Side-chain substitutions in a minibinder against a DUF6950 domain-containing protein

The target is a DUF6950 domain-containing protein from Hyphomicrobiales.

Target sequence: MTELTRLPNWRSRFEAAIDEIKFVPFDWAEQHDCGPGLAGRLVYAITGEDLTVKYQGKYKTAEGALKVMKKAGFDNLADLVASFLPEIHPSEASLGDIVAYEMDSPFGFALGVVNGERVFVLRPEGVGTMDLLKAKRAFKVG

Starting binder sequence: SEDESALIFELQFNLNFIMDVGRKKASKKGIDRVADLVAKASRLYPGNPEVQELRRLFQEFLAQ

In silico complex, binder last:
Amino acid sequence: MTELTRLPNWRSRFEAAIDEIKFVPFDWAEQHDCGPGLAGRLVYAITGEDLTVKYQGKYKTAEGALKVMKKAGFDNLADLVASFLPEIHPSEASLGDIVAYEMDSPFGFALGVVNGERVFVLRPEGVGTMDLLKAKRAFKVG
Amino acid sequence: SEDESALIFELQFNLNFIMDVGRKKASKKGIDRVADLVAKASRLYPGNPEVQELRRLFQEFLAQ
């Protein structure tokens, strides 16, 4: 469990980070996926802590990412996040917190970062949004 | 709509996965999952440009 504290200027850092990645395409080879690319980048913006350091350069493909997750001891992406961050009820999630959407995939979930009633998610062409009410699990960031 | 957005997102994620794996290595389960999602999205939202593009990408993937 990682203890995180939000930076005093976290809101402006959050906005700047979204602007930086908004049009950056999903790319397994660069670890620009819903984990390091979205959730990890935004946690870094908010707190200054890079929780993805041990995964950088460890995979270049979707299968590689799946293997890294399983070798770390996790059967799904939401349990991996739960190892870093306190789990909360989705109704308690607020701006900058992480949520997980259940999906029928080898990862079991996709991650998002809360922005009010909408949630930033990573699509092939860049950052898109989803309804917070569709989230299954949530995690507190700082 | 929210249901439309959720279905499209699930389709995008699963299609992205099998496209990265590649036609020869993608599992039957993974391909069938995308096929089911494409069929459902095409039936429910035939005029949606994103659905049309995702269907085209899937057909291109199958042709490899």

All structures and binding effects described here are computed estimates that await experimental confirmation.

The first variant is Asp20Thr, in the binder's first helix. Asp20 rests against target Trp28, Thr61 and Ala62 and hydrogen-bonds to the Ala62 backbone. Carrying Asp20Thr, the binder is predicted to be severely impaired relative to the starting design, which remains the current lead. No reliable bound structure emerges, but the shorter, branched threonine probably cannot reproduce the backbone hydrogen bond.

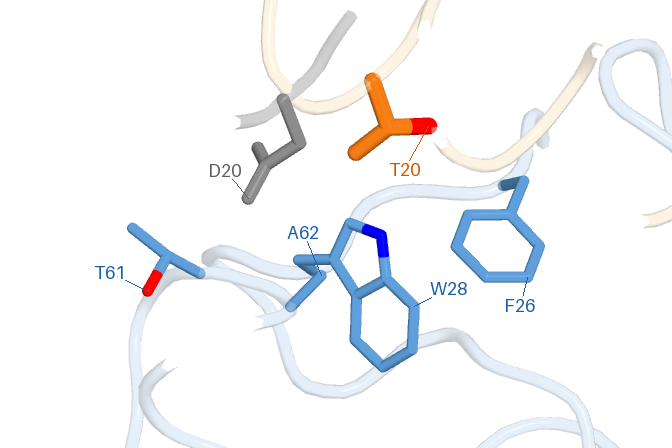
Asp20Thr beside target Phe26, Trp28, Thr61 and Ala62, with the old side chain gray, the new one orange and target residues blue. Each close-up shows one of several predicted models, with close polar atoms joined by dashes; some don't hold up in repeat predictions, and the text doesn't count them.

Gln12Gly removes a first-helix side chain that hydrogen-bonds to target Arg123 and lies against both it and Pro124. Here the mutation lowers predicted binding. Glycine only grazes Pro124, and although binder Ala6 and Ile8 gain contacts, binder Glu10, Asn14 and Asn16 lose hydrogen bonds. The missing amide and glycine's flexibility may together unsettle the helix.

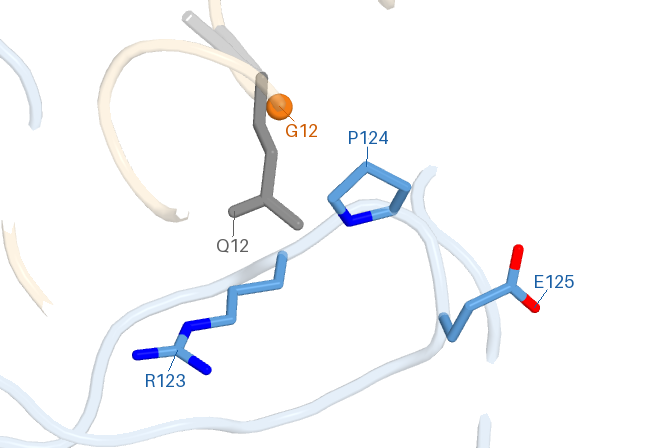
Gln12Gly with target Arg123, Pro124 and Glu125.

Gly30Asn alters a second-helix position that has no stable contact with the target. This variant is predicted to bind more avidly than the current lead and replaces it. Asn30 merely brushes target Pro106, while binder Asn16 loses contact with target Phe26, so the contacts do not explain the gain.

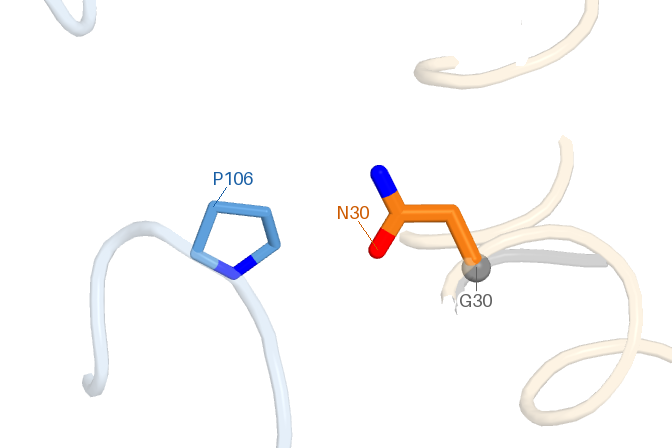
Gly30Asn near target Pro106.

Asp3Arg reverses a charge early in the first helix, where Asp3 forms a salt bridge with target Lys134. Due to this mutation, the modelled interaction is greatly undermined. The binder cannot be placed with confidence, plausibly because attraction to the lysine has become repulsion.

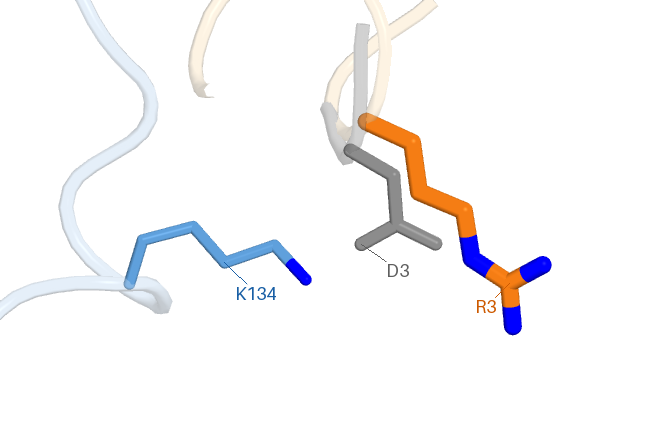
Asp3Arg beside target Lys134.

Asp20His returns to the aspartate that, in the current lead, touches target Trp28 and Ala62 and bonds to the latter's backbone. With histidine there, predicted binding gets much worse, and no dependable binding geometry results. Since threonine also fares badly, this site appears to need a compact carboxylate, a good acceptor for backbone hydrogen bonds.

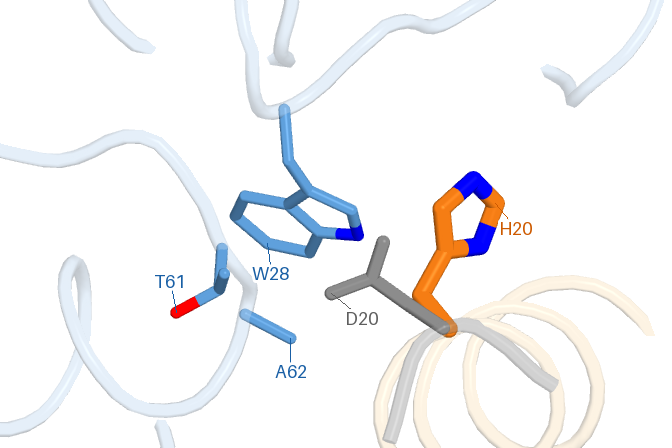
Asp20His with target Trp28, Thr61 and Ala62.

Glu2Asp shortens an acid at the start of the first helix. Glu2 forms a salt bridge with target Arg118 but also lies against the like-charged target Asp131. The result is a variant expected to bind about the same, and the mutation is not kept. Asp2 stays against Asp131 without reaching Arg118, suggesting that this salt bridge adds little from position 2.

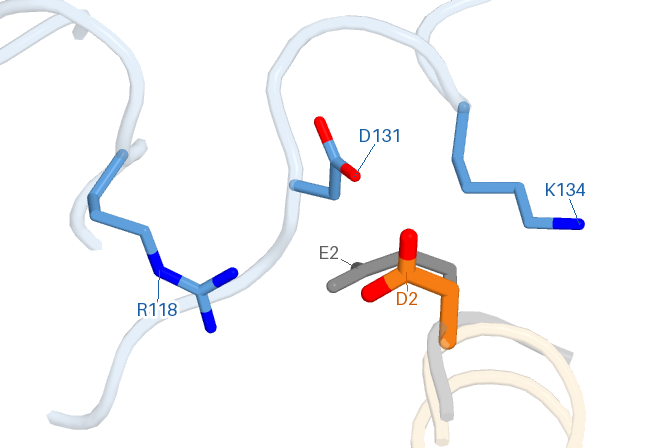
Glu2Asp with target Arg118, Asp131 and Lys134.

Phe9Tyr/Glu10Asn/Gln12Asp changes the middle of the first helix. Phe9 nestles among target Met103, Ala110, Val121, Arg123 and Met130. Binder Glu10 touches target Met103 and bonds to the Asp104 backbone, while binder Gln12 engages target Arg123 and Pro124. Carrying all three mutations, the binder is predicted to be greatly impaired, with no trustworthy bound structure. Burying a tyrosine hydroxyl in a largely nonpolar pocket may be costly, but the three effects cannot be separated.

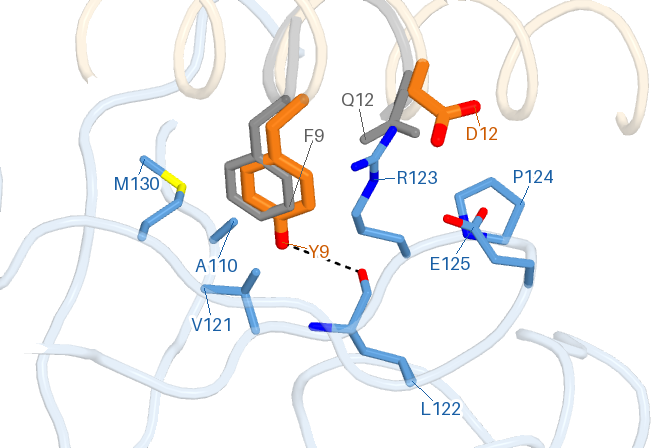
Phe9Tyr and Gln12Asp with target residues including Ala110, Val121, Arg123, Pro124 and Met130.

Glu2Phe puts an aromatic ring in place of the acid adjoining target Arg118 and Asp131. Here the mutation lowers computed binding. Phe2 finds no lasting partner, although binder Asn16 regains target Phe26. Because aspartate gives up the salt bridge harmlessly, losing contact with Asp131 as well is the likelier cause.

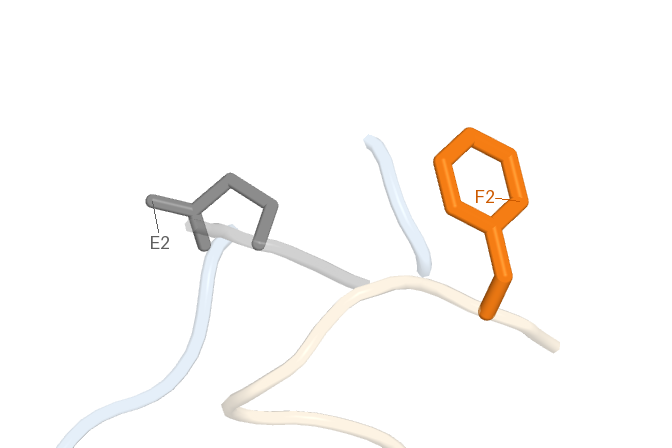
Glu2Phe, with the old binder laid onto the new pose and no target residue near enough to draw.

Ser5Glu lengthens a first-helix residue that only skims target Met130. This variant is expected to bind more avidly than the current lead and is carried forward. Glu5 lies against Met130, bonds to the backbone of target Asp131 and takes over the salt bridge to target Arg118 from binder Glu2. These gains presumably outweigh repulsion from the Asp131 side chain.

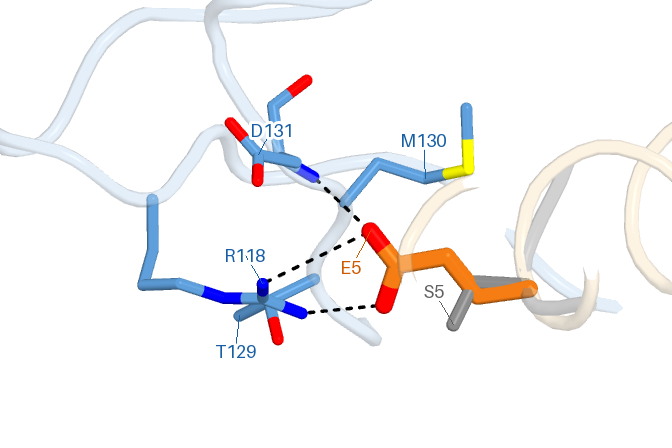
Ser5Glu with target Arg118, Thr129, Met130 and Asp131.

Phe9Tyr/Gln12Ser/Asp20His alters the ring in the target's nonpolar pocket, the amide bonded to target Arg123 and the acid bonded to target Ala62. Due to these mutations, the predicted interaction is severely undermined, and the binder's placement becomes uncertain. Asp20His could suffice, given its effect alone, so little can be concluded about the other two.

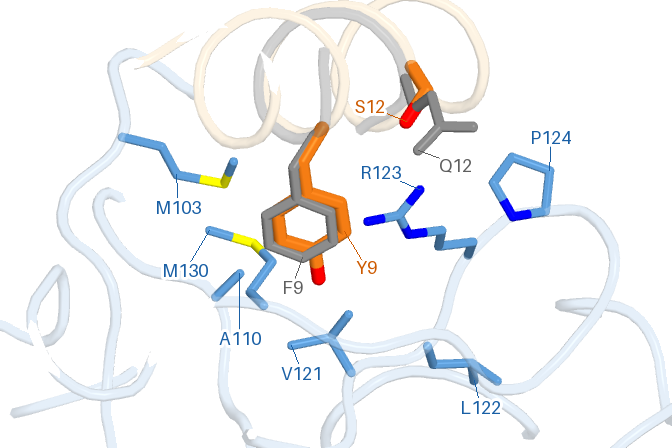
Phe9Tyr and Gln12Ser with target residues including Met103, Val121, Arg123, Pro124 and Met130.

Glu2Tyr replaces a glutamate that now rests on target Asp131 and Lys134 without a salt bridge. With tyrosine there, predicted binding stays where it was, and the current lead stands. Tyr2 keeps both contacts, sheds the charge repulsion and hydrogen-bonds to the Lys134 backbone. Position 2 seems tolerant provided it stays in touch with the target.

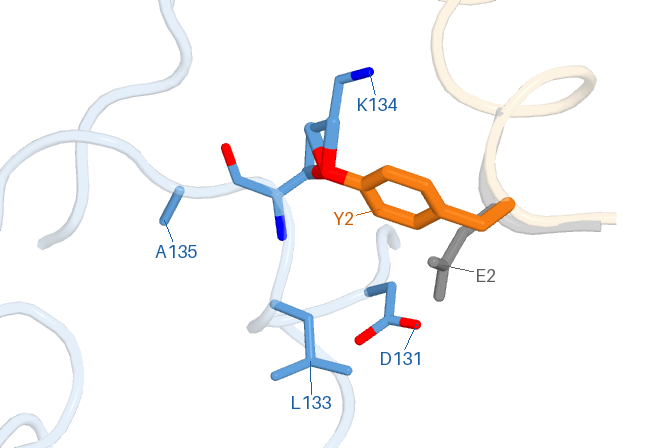
Glu2Tyr with target Asp131, Leu133, Lys134 and Ala135.

Glu5Leu/Phe9Met/Arg33Tyr involves both helices. Glu5 pairs with target Arg118, Phe9 fills the pocket, and second-helix Arg33 touches target Ser105 and holds target Asp104 through a salt bridge and a backbone hydrogen bond. The result is a variant predicted to bind worse. Leu5 spreads over target Val121, Arg123, Gly128 and Met130, but Met9 retains only target Met103 and Val121, and Tyr33 simply leans on Asp104. Binder Glu10 and Gln12 also lose their hydrogen bonds. The new packing probably cannot repay the lost polar interactions and emptier pocket, though no single mutation can be blamed.

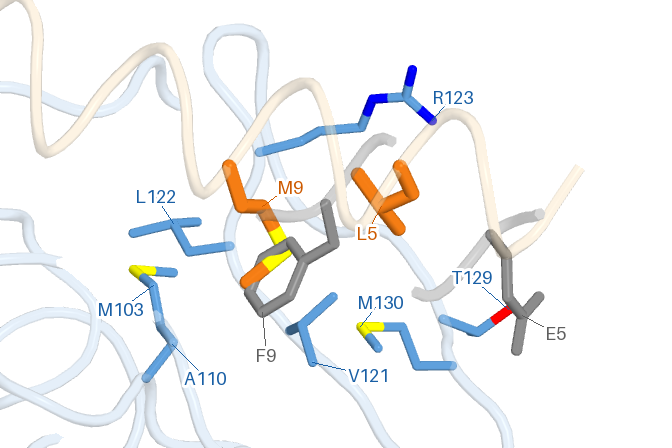
Phe9Met and Glu5Leu with target residues including Met103, Ala110, Val121, Arg123 and Met130.

Phe9Asp changes only the ring seated among target Met103, Ala110, Val121 and Met130. Carrying it, the binder is greatly impaired in predicted binding. Asp9 forms a salt bridge with target Arg123 but abandons those nonpolar residues. Binder Glu5 also loses target Met130 and cedes target Arg118 to binder Glu2. An ion pair at the rim is apparently no substitute for filling the pocket.

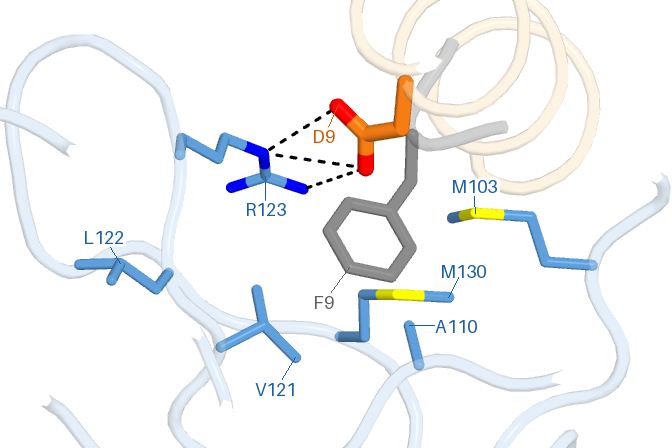
Phe9Asp with target Met103, Ala110, Val121, Leu122, Arg123 and Met130.

Asn14Ser shortens a first-helix residue that bonds to the backbone of target Asp104 and rests on neighboring Ser105. Here the mutation lowers expected binding. Serine makes only glancing contact with both and is probably too short to preserve the hydrogen bond.

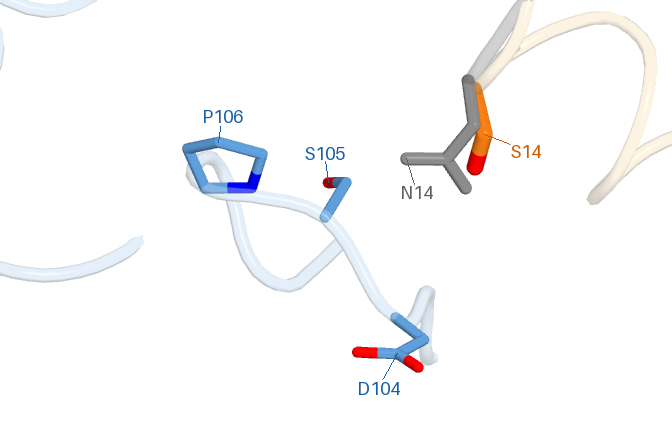
Asn14Ser with target Asp104, Ser105 and Pro106.

In Glu2Ala/Ala6Phe/Asp36Arg, the original Glu2 adjoins target Asp131 and Lys134, first-helix Ala6 scarcely reaches target Met130, and second-helix Asp36 has no stable partner. This variant is predicted to bind more avidly and becomes the current lead. Ala2 keeps its contacts without the repulsion, Phe6 settles against target Tyr101, Met103 and Met130, and Arg36 just reaches target Asp104, whose backbone bond to binder Arg33 is lost. Added nonpolar burial and better charge matching may both contribute, but neither is tested alone here.

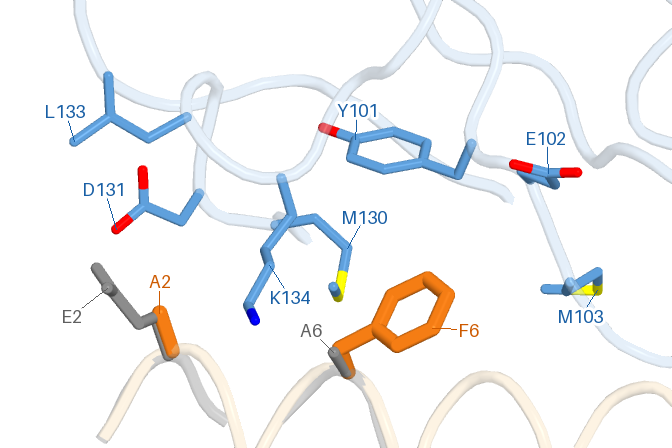
Glu2Ala and Ala6Phe with target residues including Tyr101, Met103, Met130, Asp131 and Lys134.

Lys25Asp reverses a charge in the loop between the binder's helices. Lys25 pairs with target Glu63 in the starting design but has no persistent contact in the current lead. The modelled interaction is essentially undisturbed by the mutation, which is not kept. Asp25 likewise finds no partner, which probably explains the indifference, although binder Phe9 loses contact with target Arg123.

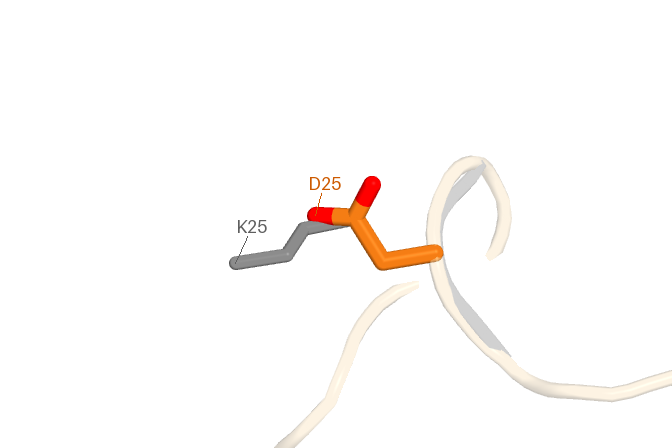
Lys25Asp, with no target residue near enough to draw.

The best design overall carries Glu2Ala/Ser5Glu/Ala6Phe/Gly30Asn/Asp36Arg. It has a confidently modelled interface and is predicted to bind far better than the starting design.

Final binder sequence: SADEEFLIFELQFNLNFIMDVGRKKASKKNIDRVARLVAKASRLYPGNPEVQELRRLFQEFLAQ

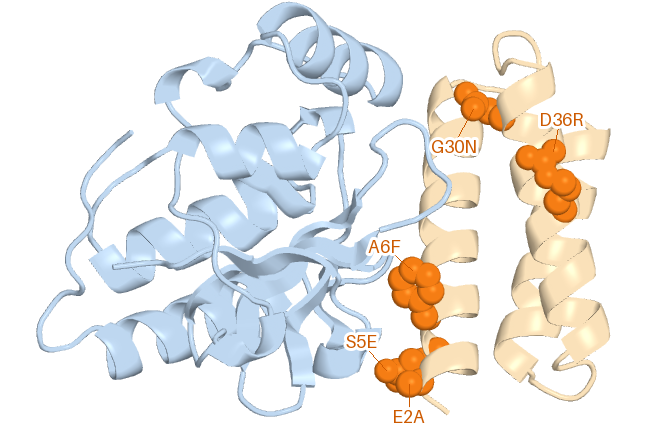
The final complex, with the target pale blue, the binder pale orange and side chains that differ from the start as orange spheres.

The predictions favor a first helix with an aromatic core flanked by well-placed polar groups. Binder Phe9 fills the target pocket around Met103, Val121 and Met130, with binder Phe6 beside it. Binder Phe13 and Phe17, never varied, extend the packing to target Phe107. Acids are favored at binder positions 3, 5 and 20, facing target Lys134, Arg118 and the Ala62 backbone respectively, and amides at 12 and 14, reaching target Arg123 and the Asp104 backbone. On the second helix, Asn30 is preferred to glycine, and Arg33 complements target Asp104. Positions 2 and 25 allow more latitude, although phenylalanine at 2 is disfavored. The changes to avoid, on these predictions, are an acid at 9, a positive charge at 3, replacement of Asp20, and side chains too short to keep the hydrogen bonds at 12 and 14.